# Side-chain recognition between a nanobody and a tRNA methyltransferase

The target was the tRNA (cytidine(56)-2'-O)-methyltransferase of *Methanoregula boonei*.

Target sequence: MAGKEVVILRIGHRPERDQRVTTHVALTGRALGACGMYLAASDKGVVQSVLDVAERWGGQFFCEDNIRWRTCIKDWKAAGGKVAHLTMYGINLPDIIEEIRPCEKLLVVVGAEKVPGEMYGLADYNVAVTGQPHSEIASLALFLDRYHDGREFAGEFPGAKIRIIPSRAGKQTEEL

Starting nanobody, numbered sequentially along the chain: QLQLVESGGGLVQAGGSLRLSCTASGSSYYMGWFRQGPGKEREFVAYIYSLSGSTYYADSVKGRFTISRDNAKNTLYLQMNSLKSEDTAVYYCAALVPSFGQAEYVWGKGTRVTVSS

The predicted pose of the binder on its target:
């Protein structure tokens, strides 16, 4: 994962409705090699939930709400970054990932239910994880795994207060 | 690598004011101030998010300290008013940046603030 910067941009979040899914989008990014999440809505509950996980399980992962997503994309591109939009209408992941993987600064846009049509033109890549309906969490996970080429499984989480001890049978943890 | 250079520390009487500065050589997700008093652990003081501009303060400094940023100069400020002896510390500028598929803090060398009674 050396030299890779991946940040998630969550758009279309509805605070009274999407807190659980959006929190898991962030936690999935944290576990699989993203630096943080920009949330294009006001939702301090999601921000706090994500930061609480990072505090206990280690690593640094930012979560910033109240993001204006059009400005975020513009600024990202001006800084030399690329934008990948996860959408069932995009190019299937196996067919496009080799073009994306060399990008070292990548904004991954994960939409809730409806995404403004303008988003498709703003993205450098529109990427499908198949053309079948399923969870945006699964799309993000599969995209990150292909982008990092499996290296995210060796990721470390400095300052963790708890660690899993892998076991064939049972739950084993270590306090740190 | 991002470099942070603090300035503005010094000796001040209780009730006085100081303004700290931190110049950054590049961008970050957010910047902030931490401090470490004599015999104490480093503690959070304030930070400001780069995109939203949202600010956050430790309870011990709310209403007395103001964090701000000049984007054109890539410089972070901490205005410290109504200083108390317990504010005596080395103040560190910090920035959150990308590192190996996650974020990581980069730290300045610190600037000393001494508040005399």
């Amino acid at each position: 994962m050396a030299g890779k910067e991946v940040v998630i941009l969550r758009i279309g979040h509805r605070p009274e409705r999407d807190q659980r899914v959006t929190t898991h989008v962030a936690l999935t990014g944290r576990a699989l090699g993203a630096c943080g999440m920009y949330l294009a809505a006001s939702d301090k509950g999601v921000v706090q939930s994500v930061l609480d996980v990072a505090e206990r399980w280690g690593g640094q992962f930012f979560c910033e709400d109240n993001i204006r997503w059009r400005t975020c994309i513009k600024d990202w591109k001006a800084a030399g970054g690329k934008v990948a939009h996860l959408t069932m209408y995009g190019i299937n992941l196996p067919d496009i990932i080799e073009e994306i993987r060399p990008c070292e600064k990548l904004l991954v846009v994960v939409g809730a239910e409806k995404v403004p049509g303008e988003m498709y033109g703003l993205a450098d890549y529109n990427v499908a994880v198949t053309g079948q309906p399923h969870s945006e969490i699964a799309s993000l996970a599969l995209f990150l795994d292909r982008y990092h080429d499996g290296r995210e499984f060796a990721g470390e989480f400095p300052g963790a207060k708890i660690r899993i001890i892998p076991s064939r049978a049972g739950k084993q943890t270590e306090e740190l | 690598q991002l470099q942070l250079v603090e300035s503005g520390g010094g000796l001040v009487q209780a009730g006085g004011s100081l303004r700290l500065s931190c110049t950054a050589s590049g961008s970050s997700y957010y910047m902030g101030w931490f401090r470490q008093g004599p015999g104490k652990e480093r503690e959070f003081v304030a930070y400001i998010y780069s995109l939203s501009g949202s600010t956050y303060y430790a309870d011990s400094v709310k209403g007395r300290f103001t964090i701000s940023r000049d984007n054109a100069k890539n410089t972070l400020y901490l205005q410290m008013n109504s200083l108390k002896s317990e504010d005596t510390a080395v103040y560190y500028c910090a920035a959150l940046v990308p590192s190996f598929g996650q974020a990581e803090y980069v730290w300045g060398k610190g600037t000393r603030v001494t508040v005399s009674s």

All structures described here were predicted, and every change in binding was computed from them rather than measured.

## 1. Y29→R

The change Y29→R, in the binder's CDR1 loop, made predicted affinity fall steeply. The tyrosine had hydrogen-bonded to target E5 and rested against target V7, C35 and F62. With arginine, no reliable binding geometry emerged. Although arginine could in principle pair with the glutamate, its charged tip was probably a poor substitute for a ring on this largely nonpolar patch. The starting design remained the baseline.

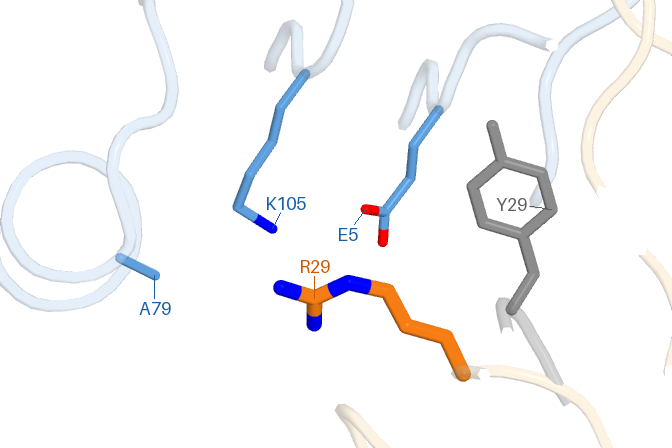
Y29→R with the old binder overlaid on the new pose, showing the old side chain in gray, the new one in orange, and target E5, A79 and K105 in blue. The close-ups each come from a single predicted structure, whose polar contacts are dashed; the description keeps to bonds found in a majority of the models.

## 2. Y49→F

With Y49→F, in CDR2, the design probably ranked lower, and it was set aside. The tyrosine hydroxyl had bonded to the backbone of target C63. Phenylalanine lay against target F62, C63 and E64 but could not make that bond, and binder Y56 also lost its hydrogen bond to target K44. The added packing may not have repaid these polar losses.

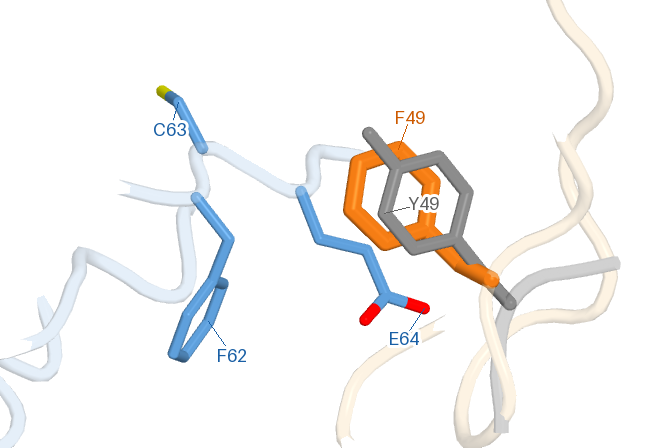
Y49→F beside target F62, C63 and E64.

## 3. E104→H

Computed binding went down with E104→H, in CDR3. The glutamate had only grazed target Q60, yet the histidine variant could not be placed with confidence. So marginal a contact does not explain the loss. The baseline kept its glutamate.

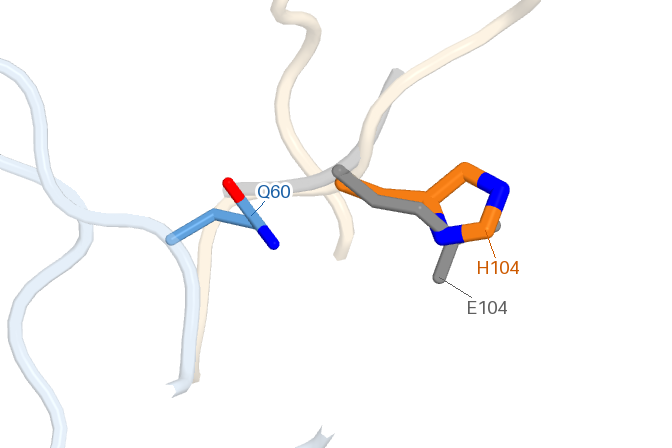
E104→H near target Q60.

## 4. G101→P

Predicted affinity rose with G101→P, also in CDR3. Glycine had made only glancing contact with target M1, K4 and G33 through C35. With proline, the backbone formed a hydrogen bond to the backbone of target A34, and the residue packed against target G155.

Its neighbours adjusted as well. Binder F100 left target A2 for the helical residues H148, R151 and E152, while binder Q102 gave up a bond to the backbone of target E156. Proline restricts a backbone that glycine leaves flexible, so it may have held the loop in a shape that seated F100 better. This design became the baseline.

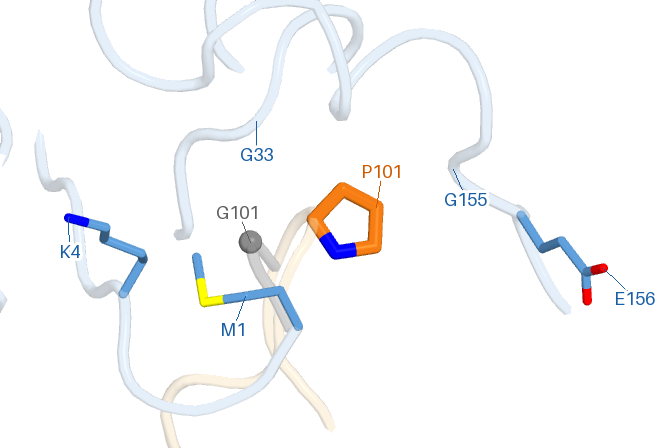
G101→P with target M1, K4, G33, G155 and E156.

## 5. Y29→K

The CDR1 change Y29→K was predicted to be strongly deleterious and was discarded. In place of the tyrosine's hydrogen bond to target E5 and its packing against V7, C35 and F62, the lysine variant offered no dependable pose. As with arginine, a flexible cation seemed unable to stand in for the aromatic ring, despite the nearby acid.

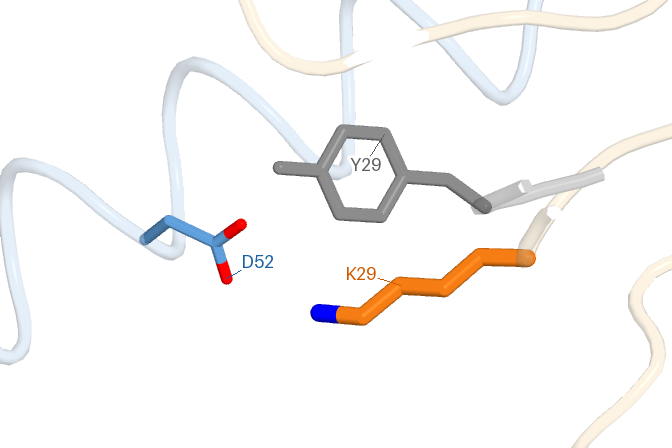
Y29→K with the old binder overlaid on the new pose and target D52 drawn.

## 6. P101→Q

The design carrying P101→Q ranked lower than the baseline. Glutamine touched target G33, H148 and E152, but the backbone bond to A34 disappeared. Binder F100 lost its own contacts with H148 and E152, and binder Q102 exchanged a bond to the backbone of target R30 for one to E156. New CDR2 contacts with target C63 and E64 did not compensate. Glutamine may have both loosened the loop and competed with F100 for the helix, and proline was retained.

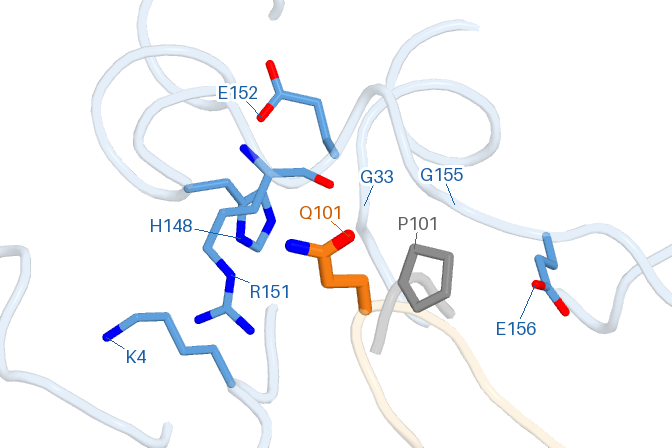
P101→Q among target residues including G33, H148, E152 and G155.

## 7. Q102→S

Shortening the next CDR3 residue, Q102→S, sent computed binding down. Glutamine had hydrogen-bonded to the backbones of target R30 and Q60 and lain against Q60 and F157. Serine kept only the bond to Q60, and binder Y30 also slipped from target F62. Serine was probably too small to bridge separate stretches of target backbone as an amide could. The baseline stood.

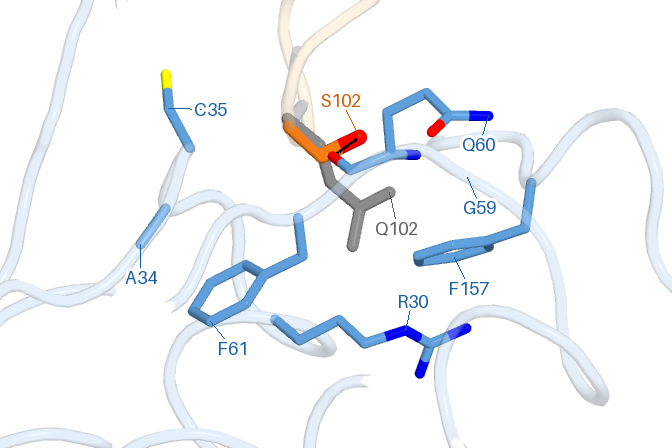
Q102→S with target R30, A34, Q60 and F157 among the surrounding residues.

## 8. L51→Y

The CDR2 change L51→Y was predicted to be neutral. Leucine had contacted target Y38 and I67. Tyrosine kept I67, left Y38, and reached target C72 and D75, hydrogen-bonding to the C72 backbone. The extra contacts brought no net advantage, perhaps because a polar group must shed water to make them. Leucine stayed.

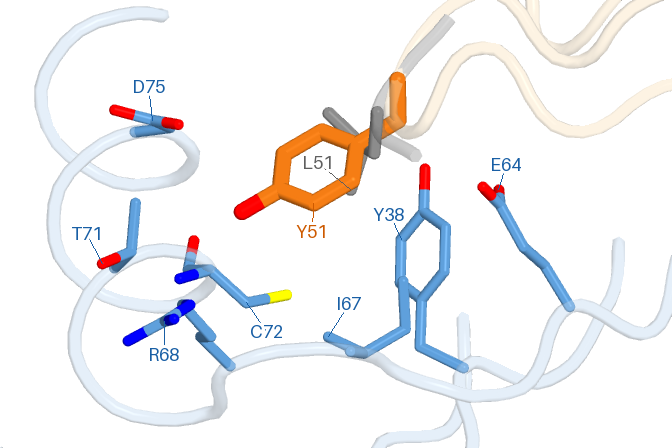
L51→Y near target Y38, I67, C72 and D75.

## 9. L96→T

Predicted affinity fell with L96→T, near the start of CDR3. Leucine had lain across target Q60 and F62, whereas threonine scarcely reached Q60. Hydrogen bonds appeared elsewhere, from binder Y30 to target Q60 and from the binder L51 backbone to target E64, without making up the difference. The shorter, more polar side chain presumably left part of the F62 ring uncovered. The change was not kept.

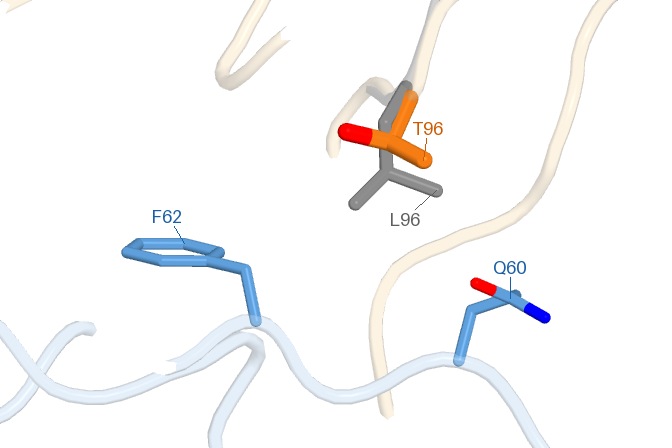
L96→T facing target Q60 and F62.

## 10. Y29→F

Removing a hydroxyl through Y29→F left computed binding about level. The hydrogen bond to target E5 vanished, but the ring packed against E5, V7, C35 and F62, and binder L51 picked up target C72. Read alongside the arginine and lysine designs, this suggested that the ring supplied most of the value at position 29 and that the hydroxyl was dispensable. Tyrosine remained in the baseline.

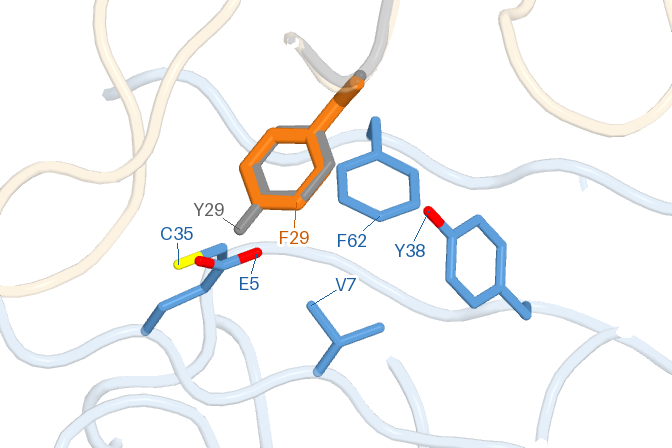
Y29→F with target E5, V7, C35, Y38 and F62.

## 11. Q102→N

The change Q102→N, which shortened the side chain by one methylene, was predicted to be beneficial. Asparagine preserved the hydrogen bond to the backbone of target R30 and bonded to that of A34 in place of Q60. Binder P101 also gained contact with target F157. Unlike serine, asparagine retained an amide able to join two backbone sites, and its shorter reach may have fitted them with less loss of freedom. The new baseline carried both P101 and N102.

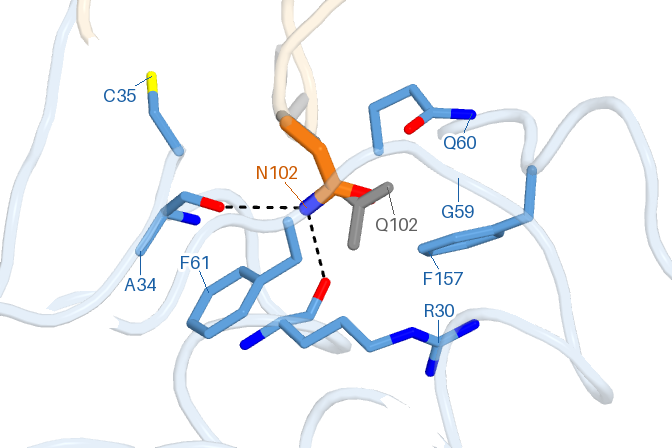
Q102→N amid target residues including R30, A34, Q60 and F157.

## 12. L51→Y

On the updated baseline, L51→Y ranked neither clearly higher nor lower. Where leucine had touched target Y38 and I67, tyrosine met I67, T71, C72 and D75, with hydrogen bonds to D75 and the backbones of T71 and C72. Binder Y56 also bonded to target K44. A richer set of contacts again did not translate into stronger predicted binding, and the change was not adopted.

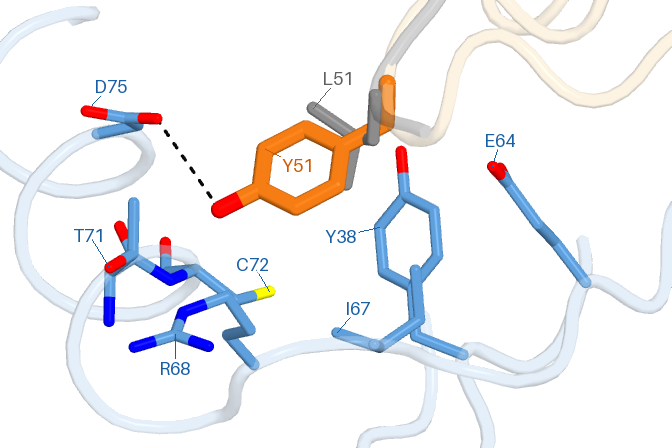
L51→Y alongside target Y38, I67, T71, C72 and D75.

## 13. L51→M

Predicted affinity held steady with L51→M. Methionine preserved the leucine's contacts with target Y38 and I67 and added C72, while the bond from binder Y56 to target K44 appeared again. Binder F100 lost contact with target G3. One nonpolar chain apparently served as well as the other, and the baseline was unchanged.

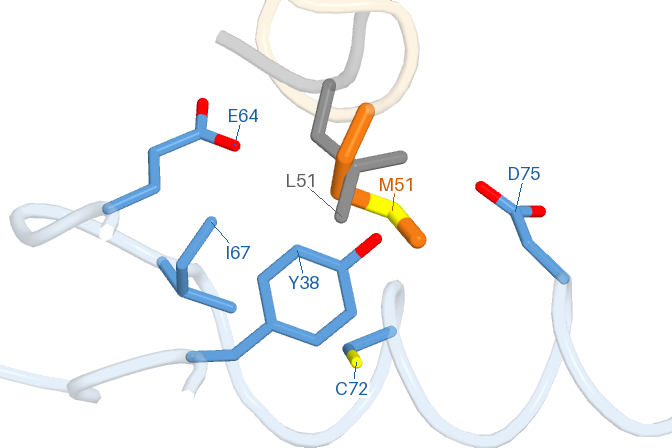
L51→M with target Y38, E64, I67, C72 and D75.

## 14. L51→G

Deleting the side chain with L51→G was also predicted to be neutral. Glycine gave up the packing against target Y38 and I67 and merely brushed E64 and I67, while binder Y56 once more bonded to target K44. Since tyrosine, methionine and glycine all ranked with leucine, this side chain probably contributed little on balance. Leucine was carried forward.

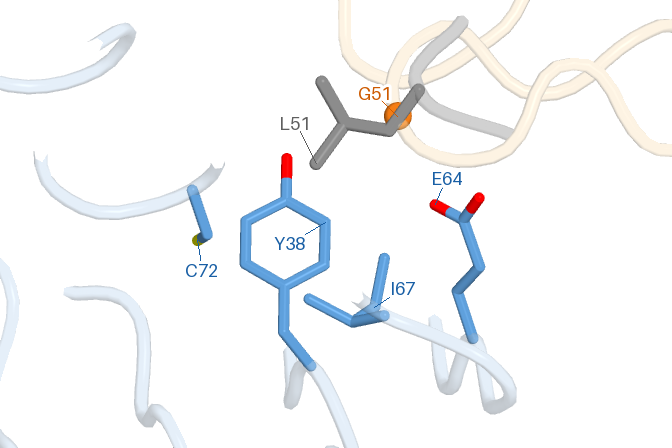
L51→G beside target Y38, E64, I67 and C72.

## 15. Y30→R

Computed binding went up with Y30→R in the binder's CDR1. Tyrosine had been in faint contact with target F62, and arginine only skimmed target Q60 and F62, so the direct contacts do not account for the gain. Longer-range attraction to acidic target residues is one untested possibility. Arginine joined P101 and N102 in the baseline.

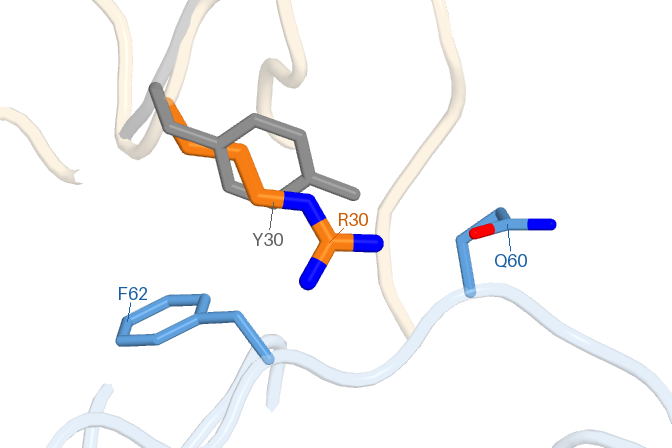
Binder Y30→R near target Q60 and F62.

## 16. F100→L

The CDR3 change F100→L ranked far lower than the baseline. Phenylalanine had nestled against target G3, H148, R151 and E152, whereas leucine made only tenuous contact with H148, G33 and the target's N-terminus. Binder P101 lost target E156, and binder N102 shifted its packing from target F157 to Q60 and F61. Hydrophobicity alone seemed insufficient: the broad, flat ring probably both covered the helix and steadied the adjoining loop. Phenylalanine was kept.

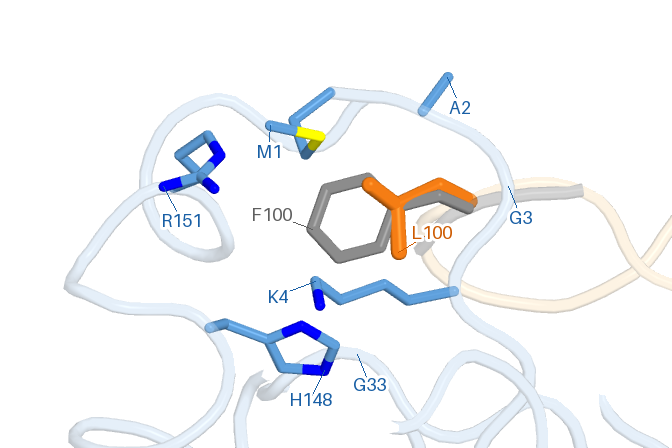
F100→L with target M1 through K4, G33, H148 and R151.

## The final design and what the target favored

The best design combined Y30→R, G101→P and Q102→N. It ranked far higher than the starting nanobody, and its interface was predicted with confidence.

Final sequence: QLQLVESGGGLVQAGGSLRLSCTASGSSYRMGWFRQGPGKEREFVAYIYSLSGSTYYADSVKGRFTISRDNAKNTLYLQMNSLKSEDTAVYYCAALVPSFPNAEYVWGKGTRVTVSS

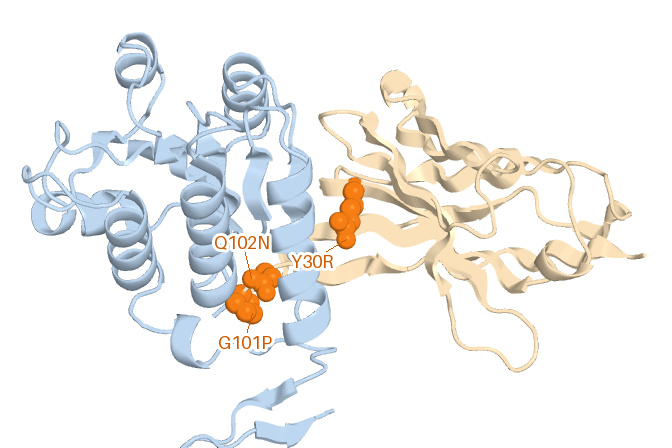
The whole final complex, with the target in pale blue, the binder in pale orange, and the side chains that differ from the start as orange spheres.

The predictions favored two aromatic anchors on the binder. At position 29, either tyrosine or phenylalanine covered the patch formed by target V7, C35 and F62. At position 100, phenylalanine lay against the target helix bearing H148, R151 and E152. Leucine at binder position 96 added nonpolar cover over target Q60 and F62.

They also favored a CDR3 shaped to meet the target's backbone, with proline at 101 bonding through its main chain to target A34 and a short amide at 102 linking target R30 and A34. Tyrosine was probably preferable at binder position 49. Arginine at binder position 30 and glutamate at 104 were preferred for reasons the contacts left unclear. Binder S52, Y56, P98, A103 and Y105 also met the target but were never varied.

The changes to avoid, on these predictions, were a cation at 29, leucine in place of the ring at 100, glycine or glutamine at 101, histidine at 104, and small hydroxyl-bearing residues at 96 or 102. Position 51 tolerated every replacement tried and rewarded none, so the predictions favored keeping the aromatic anchors and fitting CDR3 closely over adding contacts there.